# A Helical Minibinder on the Sigma-D Factor

The surface covered here belongs to a bacterial RNA polymerase sigma-D factor and is formed mostly by two helical stretches and their adjoining loops. Leucine, valine and isoleucine side chains make a hydrophobic strip, bordered largely by aspartates and glutamates. A 94-residue minibinder lays its first two helices across it. Every structure and binding effect described below is a computed prediction, not a measurement.

Target sequence: MLTKRQLAECWQAYKTHRDEASQEALVKAYLPLVKRTVARIKPMLPPSVEEDDLISYGLIGLLEAMDRFDQHRGVPFEAFAVQRIRGAILDGLRSMGWLPRSAYHRAKQLQDTIESLEQRLGHAPSEQELAQELCLSDDEYAHFVVESAPVTVLPLEEIMPLMERMDDGHFAEEQRRRELVEVLARAIERLPERERLVITLYFYEQLTLKEIAQILKLTEGRVCQLKAQALARLRVALKRAGW

Starting binder: MDDEAYERALRRARTLFKILVDIGVDEFEEAKKNGGDPEETREEAIKRFKKRSPFFLDDAKDIAETNGLDVDEVEKKVESMKDEEYAKFVAAIS

This is the structural model for those sequences.
């Protein structure tokens, strides 16, 4: 593990020479950032989406972030890199068929907005700064984030055991997984607005029920009810689609 | 002629395979420390390397296609890099 001084030396060498040794050292130093980003996304995805695939895409995103990073803008590299790592993971999920085309485009639009705003501000934008940039109220911004999130934001483990999982292994399973993702995406889009917001904030943004209650101006008890109601609706919808 | 893109593709690929080796060795050592069966742990580590490495070959080929490079030449060089790093990996977990 590199000290803070050693890390700065690696950055200086990489920006000057773009050599393999400094590139390797930086990627190794930031591997925990990739792993944390993957860990935040993985629980929202079906069990058959392997962590190794996500880490591989995240590493590609990290390398791209390292090449594009401008130290003189005052944004910490980690803040800049997280968005690019997430974007690369989203690209990978799209290529594997785990994201509907519309959800992918919305997620990329949000990512592009975050990157543009970071360049102008010199720091990672807050939710309020993003909402202002998009000319959205707090409620409209929450809705936009929901529309931009990966549609498989649920812990399928809570749903799939109740609906009998398919365990057939390989490429036939992949086609079935893509079908499941599309059915789930439609079911989520049809949720009552507050239920959809609660589900997205809880599973995708990984907020506590207390934090969600503060954002939505509801009690924690009400948020818990909305989460339970949303999950019940999703289970019914999946059963009706033959899951 | 895009010499920078070519060198970028090769440098990136080698870095990614070296990182896979480091990840695999760390995972192997952690599993052994937690009481994993040595042969089973070694087999799992090799399996994960083989599963991860094709993504980086594909990445190099995509860079080659996007930049008008000789995809077959890039593939050959990157496969050689993969084989070199795989050999180091297997030796490290023996």
């Amino acid at each position: 593990m590199l000290t803070k001084r050693q890390l700065a030396e690696c950055w200086q060498a990489y920006k000057t020479h773009r050599d393999e040794a400094s590139q390797e050292a930086l990627v190794k130093a930031y591997l925990p950032l990739v792993k944390r980003t993957v860990a935040r996304i993985k629980p929202m995805l079906p069990p058959s989406v392997e962590e190794d695939d996500l880490i591989s895409y995240g590493l590609i995103g990290l390398l791209e972030a390292m090449d594009r990073f401008d130290q003189h803008r005052g944004v910490p590299f980690e803040a800049f890199a997280v968005q690019r790592i997430r974007g690369a993971i989203l690209d990978g999920l799209r290529s594997m068929g785990w994201l509907p085309r519309s959800a992918y485009h919305r997620a990329k639009q949000l990512q592009d907005t975050i990157e543009s705003l970071e360049q102008r501000l010199g720091h990672a934008p807050s939710e309020q700064e993003l909402a202002q940039e998009l000319c959205l109220s707090d409620d409209e911004y929450a809705h936009f984030v929901v529309e931009s999130a990966p549609v498989t934001v649920l812990p399928l483990e809570e749903i799939m055991p109740l609906m009998e999982r398919m365990d057939d292994g390989h490429f036939a399973e992949e086609q079935r997984r893509r079908e499941l993702v599309e059915v789930l995406a439609r079911a989520i889009e049809r949720l009552p607005e507050r239920e959809r917001l609660v589900i997205t904030l809880y599973f995708y943004e990984q907020l506590t029920l207390k934090e969600i209650a503060q954002i939505l101006k509801l009690t924690e008890g009400r948020v818990c009810q909305l989460k339970a109601q949303a999950l019940a609706r999703l289970r019914v919808a999946l059963k009706r689609a033959g899951w | 002629m895009d010499d920078e893109a070519y060198e970028r593709a090769l440098r990136r690929a080698r870095t990614l395979f070296k990182i896979l080796v480091d990840i695999g060795v760390d995972e192997f050592e952690e599993a052994k420390k937690n009481g994993g069966d040595p042969e089973e742990t070694r087999e799992e580590a090799i399996k994960r390397f083989k599963k991860r490495s094709p993504f980086f070959l594909d990445d190099a080929k995509d860079i080659a296609e996007t930049n008008g490079l000789d995809v077959d030449e890039v593939e050959k060089k990157v496969e050689s890099m993969k084989d070199e790093e795989y050999a180091k990996f297997v030796a490290a977990i023996s």

Each candidate carries one or two swaps in the binder and is compared with the parent, the best design so far.

## Helix 1 and the target's Glu20 and Glu24

The first candidate is R14H+T15L. The binder's Arg14 rests against the target's Glu20, while Thr15 hydrogen-bonds to the target's Gln23 and lies against Glu24 and Val27. In the prediction, the pair seems to hurt binding. His14 finds no lasting partner, and Leu15 still touches Gln23 and Glu24 but loses the hydrogen bond and Val27. The binder's Arg11 and Lys18 also give up some contact. A larger side chain at 15 may loosen the helix, but the loss of charge at 14 could equally be responsible.

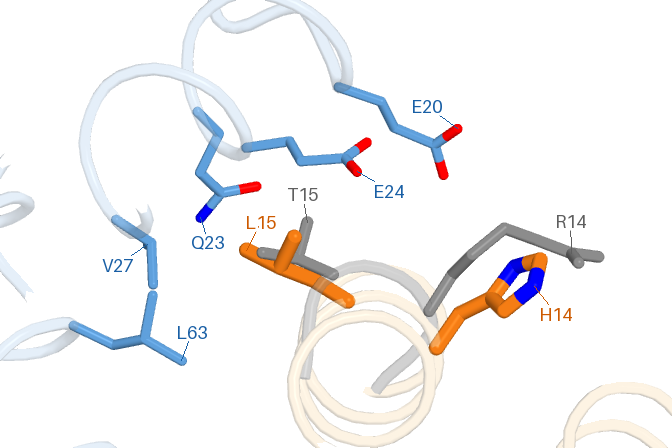
R14H+T15L near the target's Glu20, Gln23, Glu24 and Val27, with old side chains in gray, new ones in orange and target residues in blue. Dashes in these pictures mark polar contacts in a single prediction; the text follows the consensus of the predictions, so the two can differ.

K18R replaces a binder lysine that forms a salt bridge with the target's Glu24. The variant's predicted affinity, set against the parent, comes out behind. The arginine still touches Glu24, but its salt bridge goes to Glu20. Keeping the charge is apparently not enough, and lysine may have the better reach for Glu24.

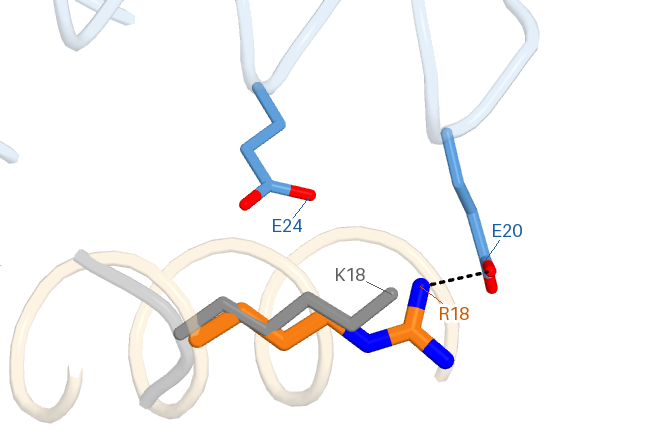
K18R with the target's Glu20 and Glu24.

## The charged borders of both helices

R52L+F55M alters helix 2, where the binder's Arg52 pairs with the target's Asp52 and Phe55 lies over the target's Ser56 and Tyr57. Next to the parent, this variant is predicted to bind far worse. Leu52 touches the target's Asp52, Asp53 and Ser56, while Met55 keeps only Tyr57. Putting a hydrocarbon against two carboxylates in place of a salt bridge is a likely cost, though the methionine may contribute.

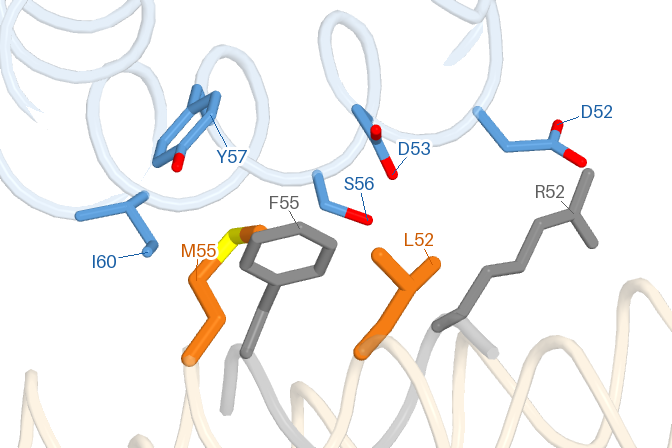
R52L+F55M beside the target's Asp52, Asp53, Ser56 and Tyr57.

R12E+I23T changes both ends of the contact made by helix 1. The binder's Arg12 lies along the target's Leu63 and pairs with Glu64, and Ile23 meets the target's Leu31. Computed binding deteriorates sharply versus the parent. The model cannot place this candidate reliably, so its contacts are unknown. Glutamate would face an acidic patch and threonine would cover Leu31 less well; either could matter.

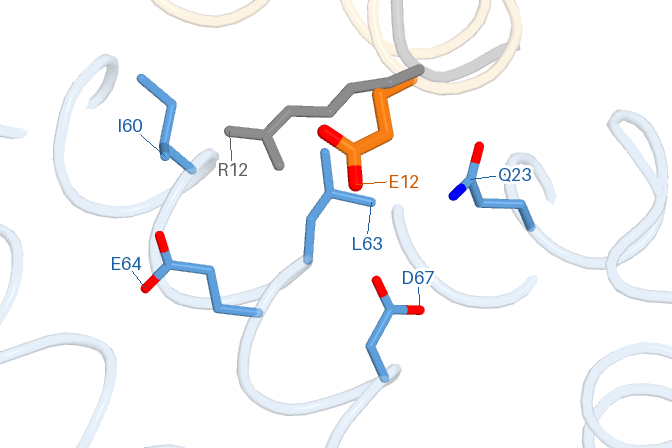
R12E, with the target's Leu63, Glu64 and Asp67 among the residues drawn.

R52W changes only the binder arginine that pairs with the target's Asp52. With it in place, predicted binding falls steeply. No dependable bound arrangement emerges. Leucine and tryptophan differ greatly in shape but both lack a charge, which suggests that this position needs its cation.

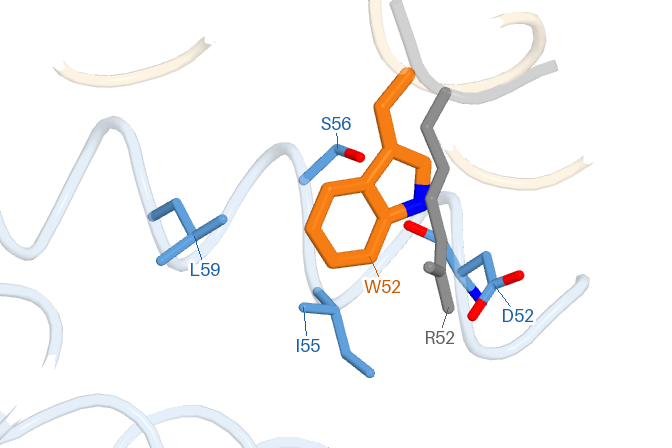
R52W near the target's Asp52, Ile55, Ser56 and Leu59.

T15D replaces the binder threonine that hydrogen-bonds to the target's Gln23 and touches Glu24 and Val27. In the model, the swap seems to hurt binding badly. The binder's position becomes uncertain. Aspartate is close to threonine in size, so the probable trouble is a negative charge confined near the target's Glu20 and Glu24.

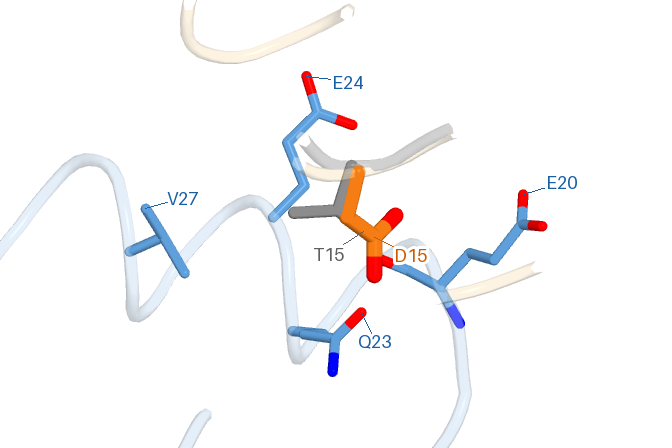
T15D laid onto the parent's pose, with the target's Glu20, Gln23, Glu24 and Val27.

D22R reverses a charge with mixed neighbours: the binder's Asp22 pairs with the target's Lys28 but also sits close to the like-charged Glu24. The variant's computed affinity comes out far behind the parent's. No trustworthy complex is obtained. The attraction to Lys28, which arginine would turn into repulsion, presumably outweighs any strain with Glu24. Even a mostly acidic surface has to be matched site by site.

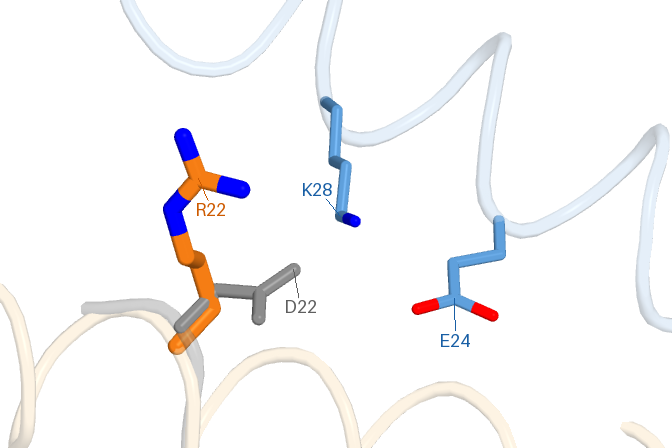
D22R with the target's Glu24 and Lys28.

R14E+F56R changes the binder's Arg14, which leans on the target's Glu20, and Phe56, which touches the target's Ser56. Next to the parent, the variant is expected to bind much worse. Its placement is too uncertain to read contacts from. Glu14 would probably repel Glu20, and Arg56 would bring a charge toward the hydrophobic strip, but the two effects cannot be separated.

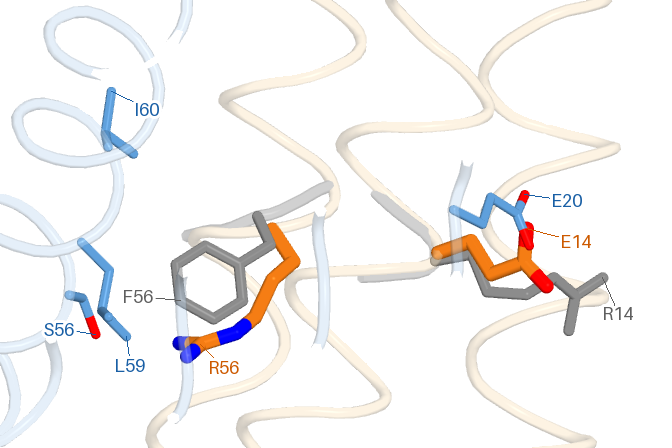
R14E+F56R laid onto the parent's pose, with the target's Glu20, Ser56, Leu59 and Ile60.

R48E replaces another binder arginine that forms a salt bridge with the target's Asp52. Predicted binding deteriorates greatly versus the parent. The model again settles on no reliable docking. An attraction probably becomes a repulsion, suggesting that Asp52 is best met by positive charges from both 48 and 52.

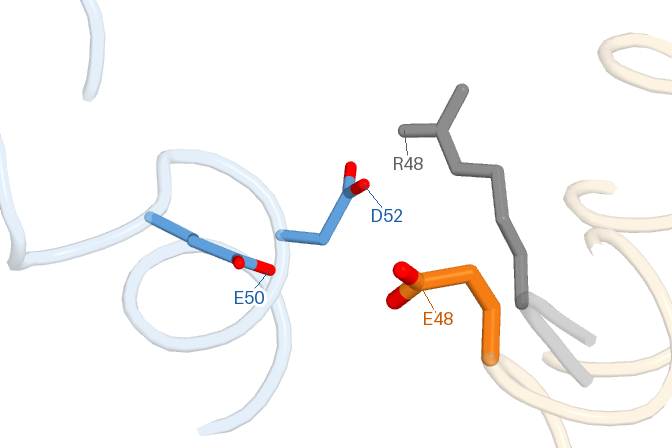
R48E near the target's Glu50 and Asp52.

## Contacts beside the target's loops

K51H exchanges the binder lysine that pairs with Glu50, in a loop of the target. With it in place, computed binding stays about level. The histidine loses the salt bridge and only grazes the target's Asp53. Ion pairs at an exposed edge compete with water, which may explain why this one is dispensable. The parent is retained.

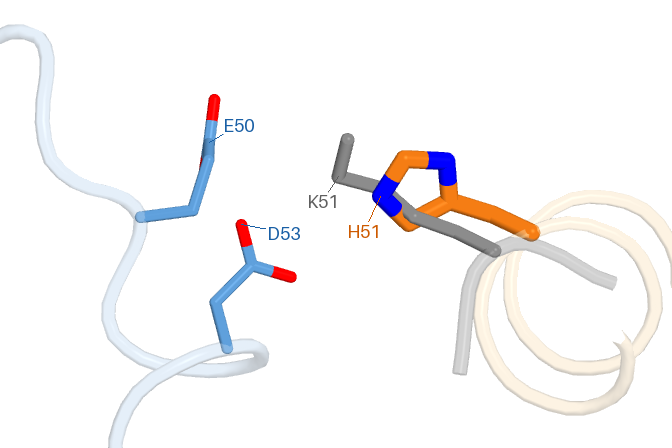
K51H with the target's Glu50 and Asp53.

R11Q+K51R changes that same lysine along with the binder's Arg11, which hydrogen-bonds to the backbone of the target's Arg18 and touches Arg18, Asp19 and Glu20. By the prediction, the pair seems to help binding. Gln11 keeps the backbone bond and the Glu20 contact, and adds a hydrogen bond to the target's Gln23. Arg51 merely brushes the target's Asp52 and Asp53, and the binder's Arg8 now touches the target's Arg18 despite their like charges. A neutral amide linking the loop to Gln23 is a plausible source of the gain, though neither swap is tried alone. Both are carried forward in the new parent.

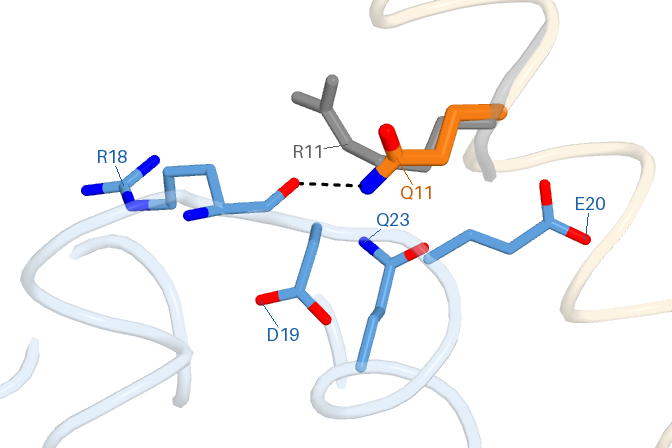
R11Q with the target's Arg18, Asp19, Glu20 and Gln23.

In this parent, the binder's Arg14 makes a salt bridge with the target's Glu20, and Arg48 makes one with the target's Asp52. R14K+R48W replaces both. Its predicted affinity, set against the parent, comes out far behind. Lys14 preserves its bridge, whereas Trp48 touches and hydrogen-bonds to Asp52 without offering a charge. The binder's Arg52 also shifts its pairing from Asp52 to the target's Glu50 and Asp53, and Phe55 leaves the target's Tyr57. The loss of both salt bridges to Asp52 is the likelier cause and agrees with R48E, although the lysine cannot be cleared.

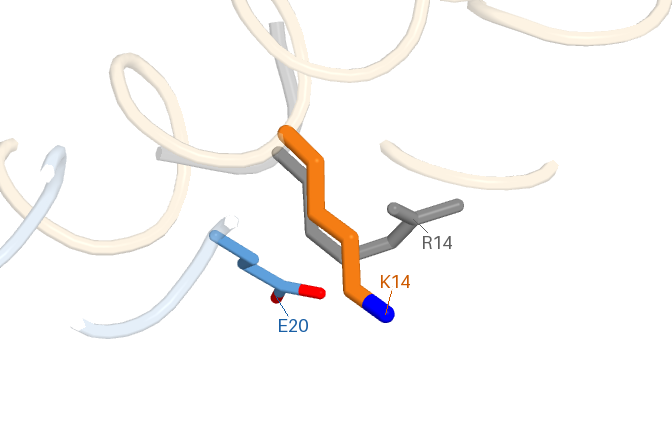
R14K beside the target's Glu20.

## The faces over the target's Tyr57 and Gln23

F55I replaces the binder ring that, in the current parent, covers the target's Asp53, Ser56 and Tyr57. Next to the parent, the variant is predicted to bind better. Isoleucine touches the same residues, while the binder's Asp59 comes near the target's like-charged Glu64 and Asp22 loses some contact with the target's Lys28. These contacts do not explain the gain. A compact, branched side chain may simply sit more snugly than a ring or the flexible methionine tried earlier. This candidate becomes the parent.

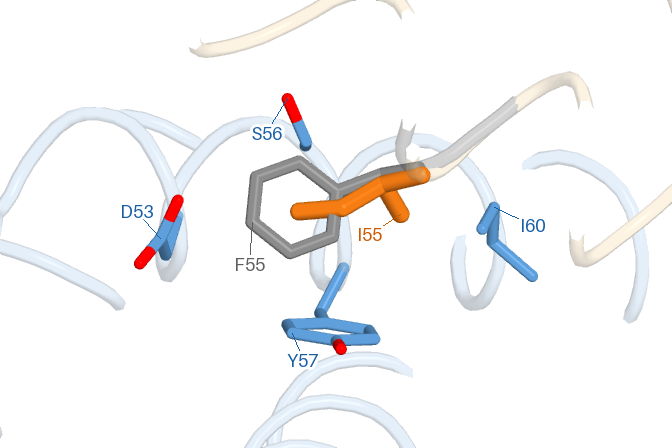
F55I against the target's Asp53, Ser56, Tyr57 and Ile60.

T15H+R51A changes the binder's Thr15, still hydrogen-bonded to the target's Gln23, and Arg51, which now touches the target's Glu50 and pairs with Asp53. Modelled binding deteriorates severely versus the parent. No credible bound position is found. Since position 51 has already given up a salt bridge without harm, crowding by the histidine ring at 15 is the more natural suspect, but the alanine may share the blame.

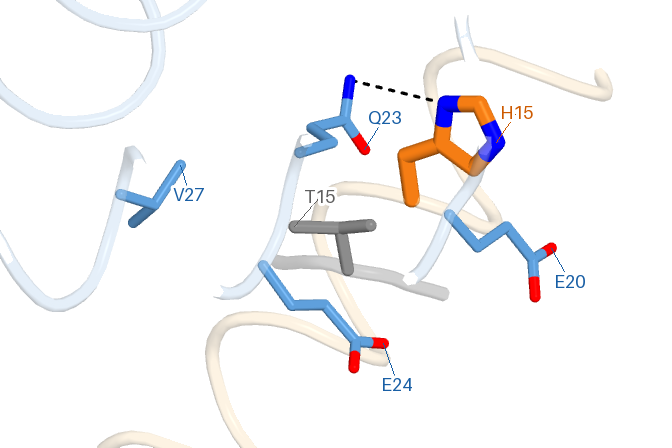
T15H among the target's Glu20, Gln23, Glu24 and Val27.

T15V+D59Y changes the same threonine, which touches the target's Gln23 and Glu24, together with the binder's Asp59, which lies on the target's Ile60 close to Glu64. With the pair in place, predicted binding rises. Val15 gives up the hydrogen bond but fits against Glu20, Gln23 and Glu24. Tyr59 rests on Ile60 and hydrogen-bonds to Glu64. The binder's Arg12 gains a salt bridge with the target's Asp67, and Arg8 leaves the target's Arg18. Valine probably suits its site by keeping threonine's size and branching, while tyrosine replaces a repulsion with a favorable contact. Their separate shares are unknown, and both are kept.

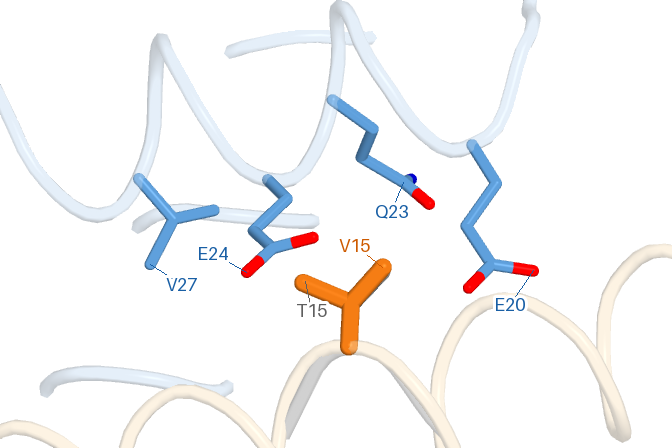
T15V with the target's Glu20, Gln23, Glu24 and Val27.

## The interface as a whole

The best design overall carries R11Q+T15V+K51R+F55I+D59Y. It is predicted to bind far better than the starting binder, and its interface is modelled with confidence.

Final binder: MDDEAYERALQRARVLFKILVDIGVDEFEEAKKNGGDPEETREEAIKRFKRRSPIFLDYAKDIAETNGLDVDEVEKKVESMKDEEYAKFVAAIS

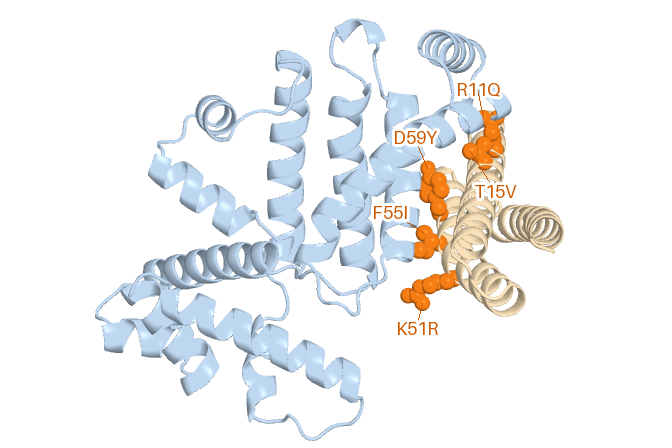
The whole final complex, with the target in pale blue, the binder in pale orange and the side chains that differ from the start as orange spheres.

The predictions favor a hydrophobic centre with closely matched charges around it. The binder's Leu16, Ile19, Ile23 and Phe56 cover the target's Val27, Leu31, Leu59, Ile60 and Leu63, although none is tested on its own. Position 55 does best with isoleucine over the target's Ser56 and Tyr57, and position 15 appears to want a small, branched, uncharged side chain. Glutamine at 11 and tyrosine at 59, each introduced as part of a pair, supply neutral hydrogen bonds to the target's Gln23 and Glu64.

Along the border, the predictions favor arginines at 48 and 52 for the target's Asp52, lysine at 18 for Glu24, and aspartate at 22 for Lys28. Arginines at 12 and 14, facing the target's Asp67 and Glu20, also appear worth keeping, while position 51 is more forgiving. The changes to avoid are reversing these charges, trading the arginines at 48 or 52 for hydrophobic groups, and putting an acid, or probably anything bulky, at 15.